The target is the mitochondrial 10 kDa heat shock protein of bilaterian animals, the co-chaperonin of Hsp60. Its site combines a largely hydrophobic loop near the amino terminus with neighbouring strands and loops.

Target sequence: MAGQAFRKFLPLFDRVLVERSAAETVTKGGIMLPEKSQGKVLQATVVAVGSGSKGKTGEIQPVSVKVGDKVLLPEYGGTKVVLDDKDYFLFRDGDILGKYVD

The binder is a helical minibinder of 81 residues, with this starting sequence: SSEARRARERREAREMLRRLRREMEAIARAGDEEGLYRFYQDTFERIQRARAEAADPEAFQRLLDEFFDLAEEFMIEILAQ

Modelled complex:
Amino acid sequence: MAGQAFRKFLPLFDRVLVERSAAETVTKGGIMLPEKSQGKVLQATVVAVGSGSKGKTGEIQPVSVKVGDKVLLPEYGGTKVVLDDKDYFLFRDGDILGKYVD
Amino acid sequence: SSEARRARERREAREMLRRLRREMEAIARAGDEEGLYRFYQDTFERIQRARAEAADPEAFQRLLDEFFDLAEEFMIEILAQ
Repeated sequence: MAGQAFRKFLPLFDRVLVERSAAETVTKGGIMLPEKSQGKVLQATVVAVGSGSKGKTGEIQPVSVKVGDKVLLPEYGGTKVVLDDKDYFLFRDGDILGKYVD
Repeated sequence: SSEARRARERREAREMLRRLRREMEAIARAGDEEGLYRFYQDTFERIQRARAEAADPEAFQRLLDEFFDLAEEFMIEILAQ
């Protein structure tokens, strides 16, 4: 089953559901970060993936990420999905800027 | 009574699932990828609102679970076309 670790929402086609990392509001030394530096967090963890989409020649192109991957999001875009009072975001696989690898 | 309301909600959820299957089936027969995605997003939000206001939220949670399975089935059908 797609999204076996997460069943609250199934992204369709080439969509990927992510949870943004927590925003940092305080430095390690306890200093409150300026309001300007508390902008949108662009690092996220993939929590569910779709099956993919048809390519230009009709073949199925699976998404490029998998559940558990850490990814870098674009500054704009995405659709908020609220599940049990938590914010998740839905992006097209092709709009994700990259994934972090070890 | 609250039990009568919960029984009504369970019947409504079952009836809604039948309608959702019929609608998604028609979209899938047309091969309409964007149409299925839009219907899915709109319907998910509708069910979540119903669940939030329900006397029997479990009935709508079961509806959501079945709806997710149906949406996946018809997505795969479109992709196989």

All structures and binding changes described here come from computation, not laboratory measurement.

At the start, the binder's second helix lays Leu36, Tyr40 and Phe44 along target Phe9, Leu10, Leu12 and Phe13, while binder Glu34 forms salt bridges with target Arg15 and Arg92. The third helix meets the same loop through residues including Phe68, Met75 and Leu79. Each variant is compared with the parent sequence, the best design so far.

The first variant changes tyrosine 37 to glutamine, tyrosine 40 to methionine and phenylalanine 44 to valine, and predicted affinity goes down. In the parent, these second-helix rings cover target Phe9, Leu10, Leu12, Arg15, Leu83 and Leu90, and Tyr40 hydrogen-bonds to the backbone of target Leu10. The variant cannot be placed reliably, so lost aromatic packing is only a plausible cause.

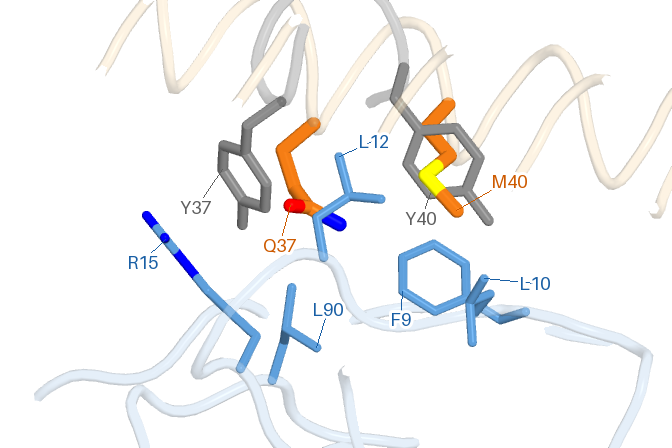
Tyrosine 40 to methionine and tyrosine 37 to glutamine near target Phe9, Leu10 and Arg15, with old side chains gray, new ones orange and target residues blue. Throughout, dashed lines are the polar contacts of just the one model drawn; the text counts only contacts that most of the models share.

Mutating glutamate 25 to arginine, tyrosine 40 to glutamine and glutamine 41 to leucine appears, in the model, to leave the binder far better at binding. Gln40 keeps the backbone hydrogen bond to target Leu10 with less bulk, and Leu41 gives target Phe9 a nonpolar neighbour. Binder Phe44 and Ala71 now reach target Val81 and Leu12 respectively, suggesting a closer fit. Position 25, on the first helix, has no lasting contact in either form. The mutations share the credit and are carried forward together.

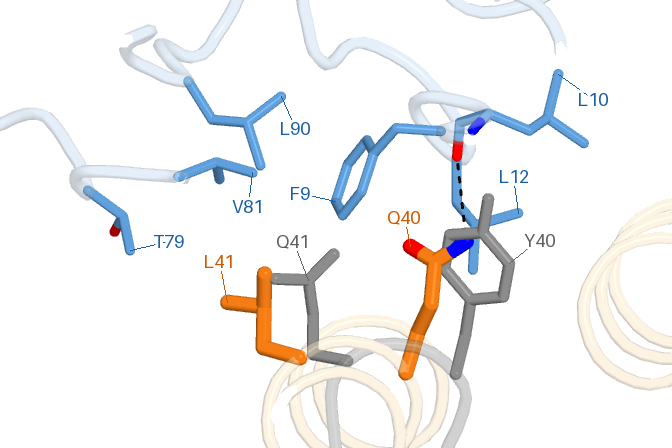
Tyrosine 40 to glutamine and glutamine 41 to leucine, with target Phe9, Leu10 and Leu12.

Set against this new parent, the glutamate 72 to tyrosine variant is indistinguishable in predicted binding. The third-helix glutamate rests on target Leu10, whereas the tyrosine only grazes target Leu12 and Ser51, and binder Ala71 loses its contact. The ring seems to add nothing useful, and Glu72 stays.

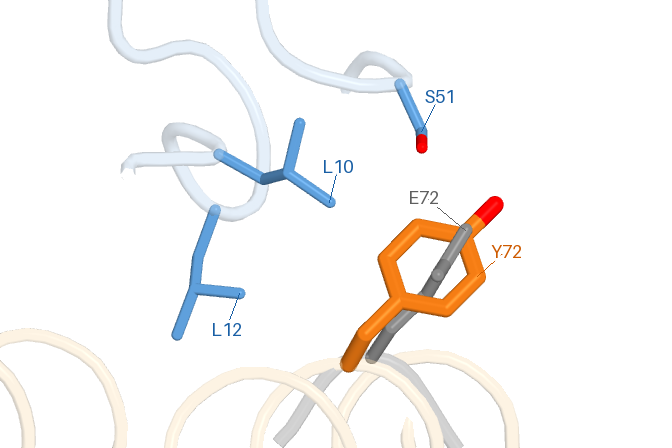
Glutamate 72 to tyrosine, with target Leu10, Leu12 and Ser51.

A variant combining leucine 36 to phenylalanine, methionine 75 to leucine and leucine 79 to asparagine loses heavily on predicted affinity. All the original side chains lie against target Phe13. No dependable complex emerges, but reshaping that ring's hydrophobic surroundings while adding a polar amide may spoil the fit.

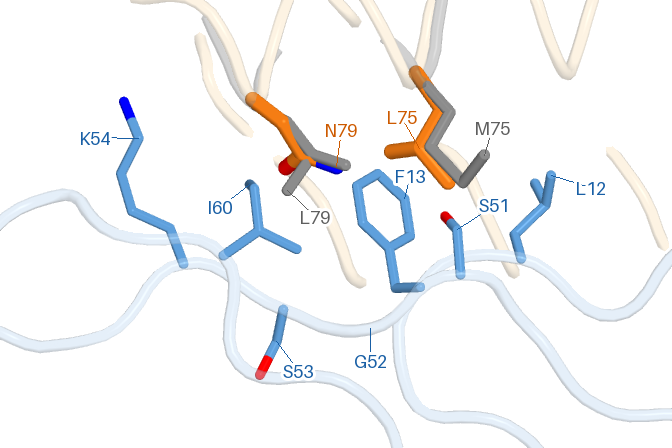
Leucine 79 to asparagine and methionine 75 to leucine, overlaid on the parent's pose near target Leu12, Phe13 and Ile60.

With arginine 18 to glutamate, phenylalanine 68 to threonine and methionine 75 to glutamate, predicted affinity goes up. Glu75 preserves methionine's packing against target Leu12 and Phe13, and adds hydrogen bonds to the backbone of Phe13 and to the backbone and side chain of Ser51. Position 68 shifts from target Lys8 and Phe9 to Leu10, while position 18 stays out of the interface. Binder Gln48 gains a hydrogen bond to the backbone of target Val82, although binder Phe44 leaves Val81. The new polar contacts may explain the gain, and this variant becomes the parent sequence.

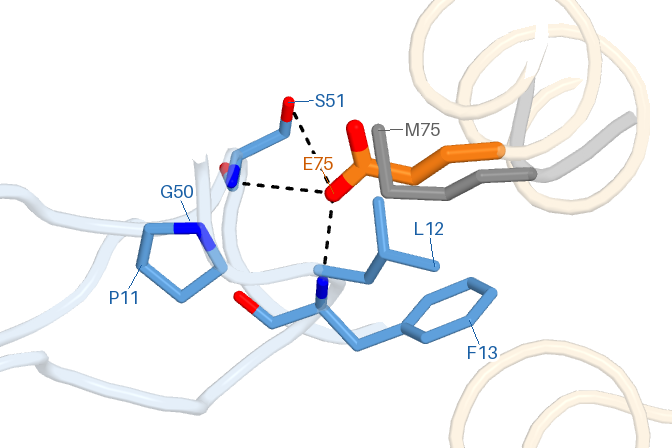
Methionine 75 to glutamate, with target Leu12, Phe13 and Ser51.

Changing glutamine 40 to phenylalanine, aspartate 69 to tyrosine and leucine 79 to tryptophan leaves the modelled binder much worse at binding. Trp79 spreads onto target Ser51, Gly52 and Lys54, but binder Glu75 loses its bonds to Ser51, perhaps through crowding. Phe40 has no polar group for the backbone of target Leu10. Binder Phe44 also slips off target Leu83, and position 69 loses a faint contact with target Arg7.

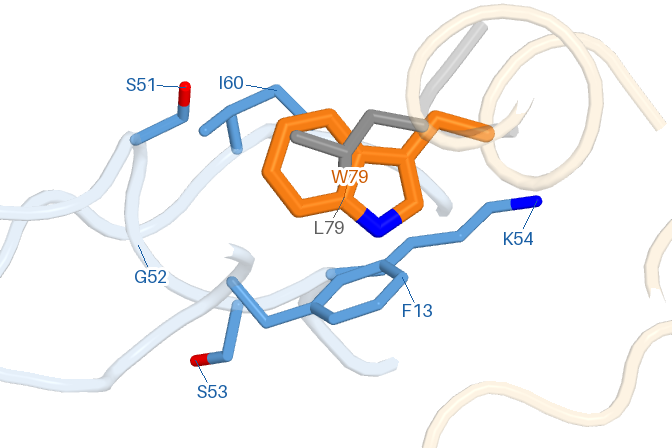
Leucine 79 to tryptophan, with target Phe13, Ser51, Lys54 and Ile60.

Compared with the parent sequence, leucine 36 to arginine gives greatly inferior computed binding. Leu36 sits against target Leu12 and Phe13, where a long, charged side chain is probably costly to bury. The variant's own position on the target is uncertain.

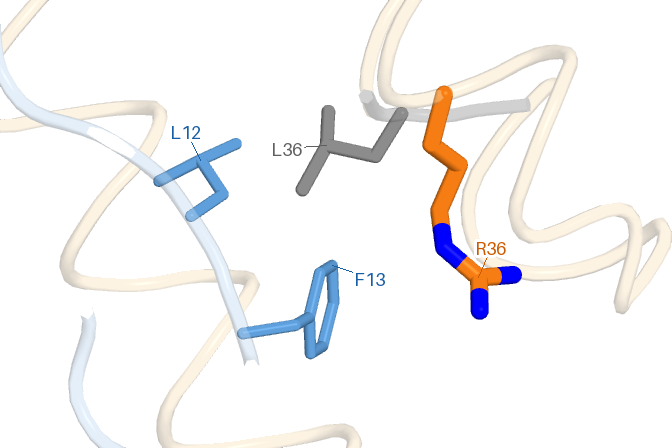
Leucine 36 to arginine, with target Leu12 and Phe13.

Reverting glutamate 75 to methionine loses on predicted affinity. Methionine still covers target Leu12 and Phe13 but makes no hydrogen bonds to Phe13 or Ser51. This single mutation shows that Glu75 itself contributes in the model, most likely through its polar tip.

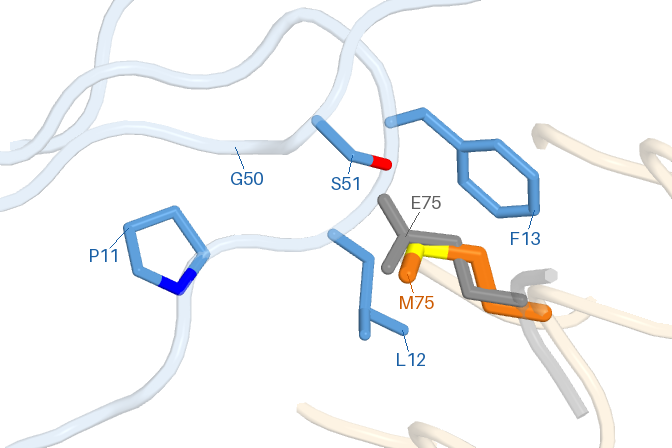
Glutamate 75 to methionine, with target Leu12, Phe13 and Ser51.

For phenylalanine 44 to aspartate, glutamine 48 to methionine and aspartate 69 to histidine, expected affinity is sharply down. Asp44 retains target Phe9 but gives up Lys8 and Leu83, and puts a charge on a nonpolar patch. Met48 touches target Leu83 in place of bonding to Val82, and His69 finds no steady partner. Even binder Glu75 loses target Ser51, suggesting a disturbance across the interface.

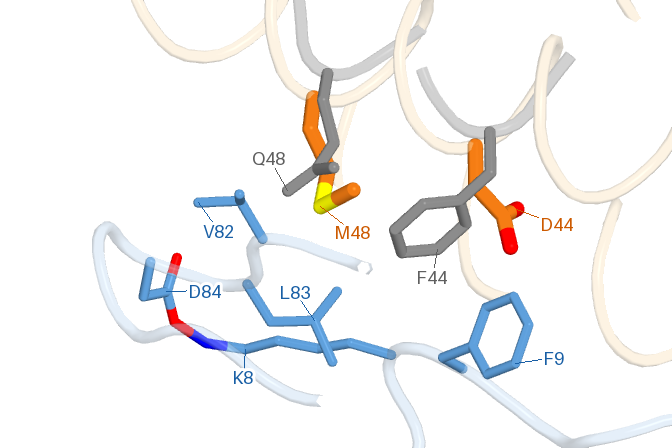
Phenylalanine 44 to aspartate and glutamine 48 to methionine, with target Phe9, Val82 and Leu83.

In the model, glutamate 33 to aspartate, phenylalanine 44 to aspartate and aspartate 69 to alanine appear to make binding far worse. The parent's Glu33 leans on target Phe13, and its Asp69 only brushes target Arg7. There is no trustworthy structure to inspect, though Asp44, shared with the previous variant, is a reasonable suspect.

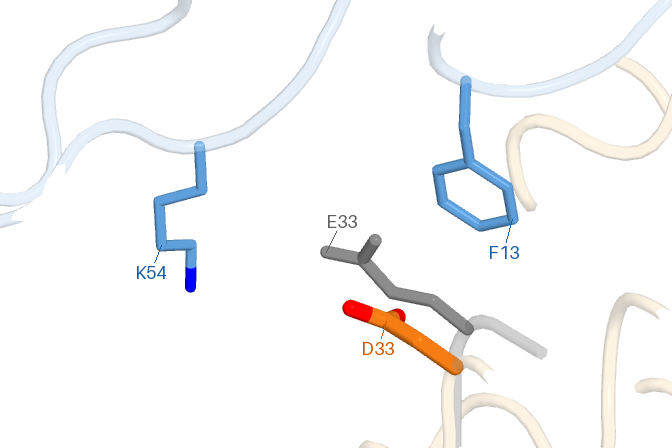
Glutamate 33 to aspartate, overlaid on the parent's pose near target Phe13 and Lys54.

The glutamate 75 to glutamine variant is inferior to the parent in predicted binding. The amide keeps the packing, along with hydrogen bonds to the target's Phe13 backbone and Ser51 side chain, but loses the Ser51 backbone. Since the shapes are so alike, a charged acceptor may suit this spot better than a neutral one.

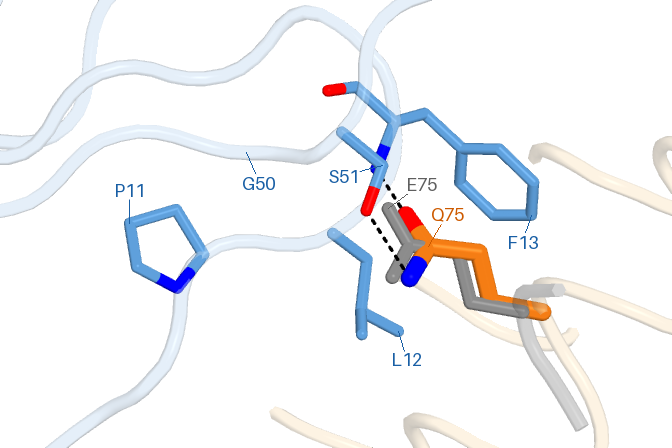
Glutamate 75 to glutamine, with target Leu12, Phe13 and Ser51.

On its own, leucine 36 to phenylalanine loses to the parent on computed affinity. The ring still meets target Leu12 and Phe13, yet Gln48, further along the same binder helix, loses its bond to target Val82. The extra bulk may shift the helix, implying that size matters here as well as hydrophobicity.

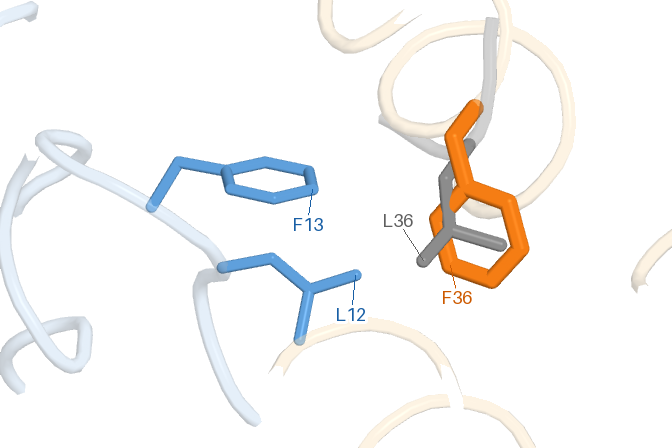
Leucine 36 to phenylalanine, with target Leu12 and Phe13.

Glutamine 48 to valine sends predicted affinity down. Glutamine reaches from the second helix to the backbone of target Val82, in a strand. Valine is short, has no side-chain donor or acceptor and makes no lasting contact, so the missing hydrogen bond is the likely cost.

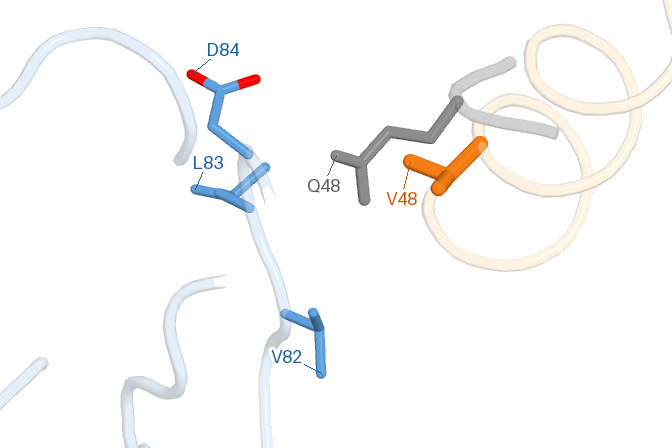
Glutamine 48 to valine, with target Val82, Leu83 and Asp84.

Together, glutamine 48 to methionine, glutamate 72 to isoleucine and glutamate 75 to leucine leave the binder much poorer in modelled binding. The parent's Glu72 only skims target Ala2 and Leu10, but Gln48 and Glu75 supply hydrogen bonds that these nonpolar replacements cannot reproduce. That loss probably matters, although the variant has no well-defined placement to confirm it.

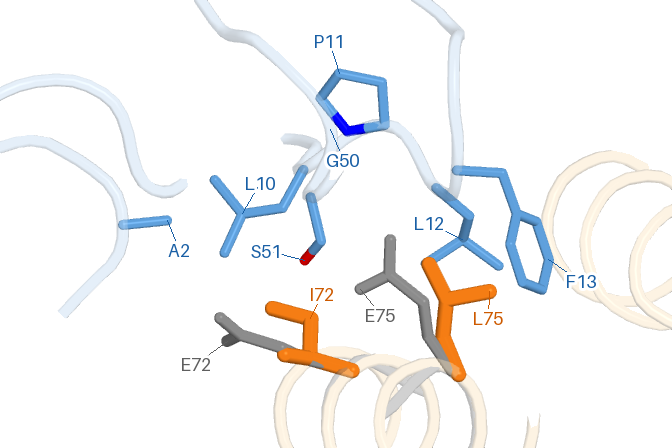
Glutamate 75 to leucine and glutamate 72 to isoleucine, overlaid on the parent's pose near target Leu10, Phe13 and Ser51.

Against the parent sequence, a variant with phenylalanine 44 to leucine, glutamate 75 to arginine and leucine 79 to glutamate has far inferior predicted binding. Its contacts cannot be established. Chemically, it removes the ring beside target Phe9, reverses the charge facing Ser51 and brings a carboxylate toward Phe13 and Ile60, any of which could be harmful.

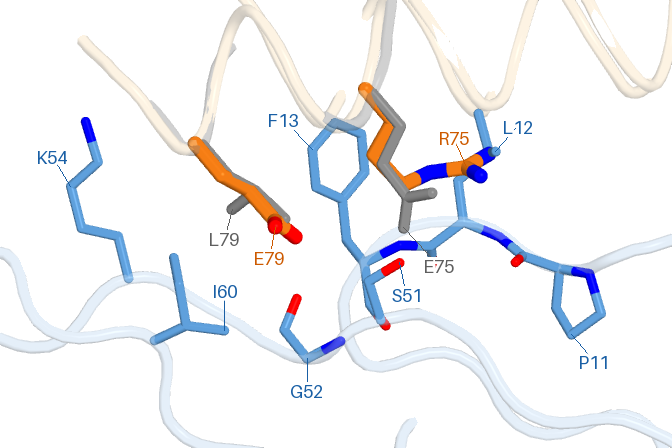
Glutamate 75 to arginine and leucine 79 to glutamate, overlaid on the parent's pose near target Phe13, Ser51 and Ile60.

The combination of methionine 16 to arginine, glutamate 53 to glycine and glutamate 75 to methionine loses on expected affinity. Binder positions 16 and 53 have no stable contact before or after. Met75 again forgoes the hydrogen bonds to target Phe13 and Ser51, which could account for the result, given its effect alone.

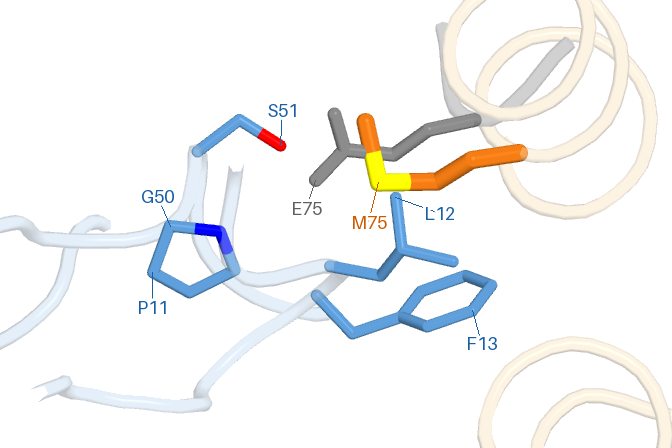
Glutamate 75 to methionine, beside target Pro11, Leu12, Phe13 and Ser51.

With tyrosine 37 to valine, predicted affinity goes up. The smaller second-helix side chain keeps target Arg15 and trades Leu90 for Phe13, possibly completing the hydrophobic surroundings of that ring. However, binder Glu75 loses its bond to the target's Ser51 backbone, which is evidently dispensable, and binder Leu79 leaves target Ser53. The contacts thus explain the gain only partly. The mutation is kept.

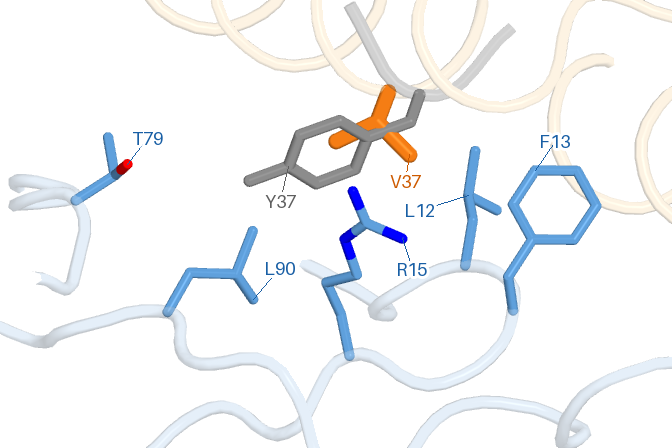
Tyrosine 37 to valine, with target Phe13, Arg15 and Leu90.

This variant is the best overall, with a confidently modelled interface and far better predicted binding than the starting design. It carries Glu18, Arg25, Val37, Gln40, Leu41, Thr68 and Glu75.

Final sequence: SSEARRARERREAREMLERLRREMRAIARAGDEEGLVRFQLDTFERIQRARAEAADPEAFQRLLDEFTDLAEEFEIEILAQ

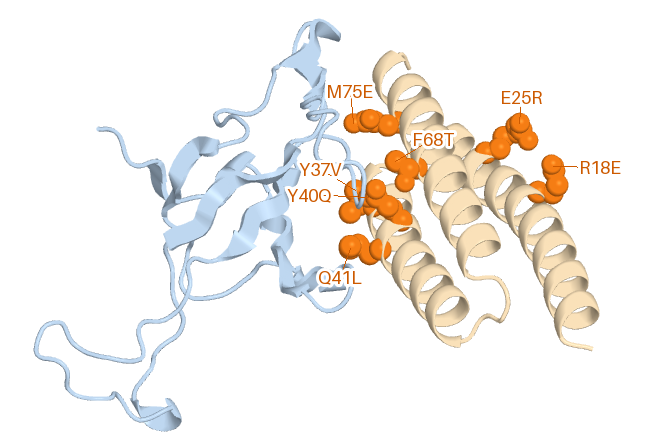
The final complex, with the target pale blue, the binder pale orange and side chains that differ from the start as orange spheres.

The predictions favor a binder that covers target Phe9, Leu12 and Phe13 with well-fitted nonpolar side chains while hydrogen-bonding to nearby backbone. Single mutations support leucine at binder position 36, valine at 37, glutamine at 48 and glutamate at 75. Support for Gln40, Leu41, Phe44, Thr68 and Leu79 comes only from combined mutations. The final model also pairs binder Glu34 with target Arg15 and Arg92, and binder Arg51 with target Asp84, though these salt bridges are untested. Binder position 72 tolerates tyrosine without benefit. The predictions disfavor arginine or extra bulk at 36 and, less directly, charge at 44 or 79. They also weigh against making the interface uniformly hydrophobic: positions 48 and 75, and probably 40, fare best with polar side chains long enough to reach the target's backbone.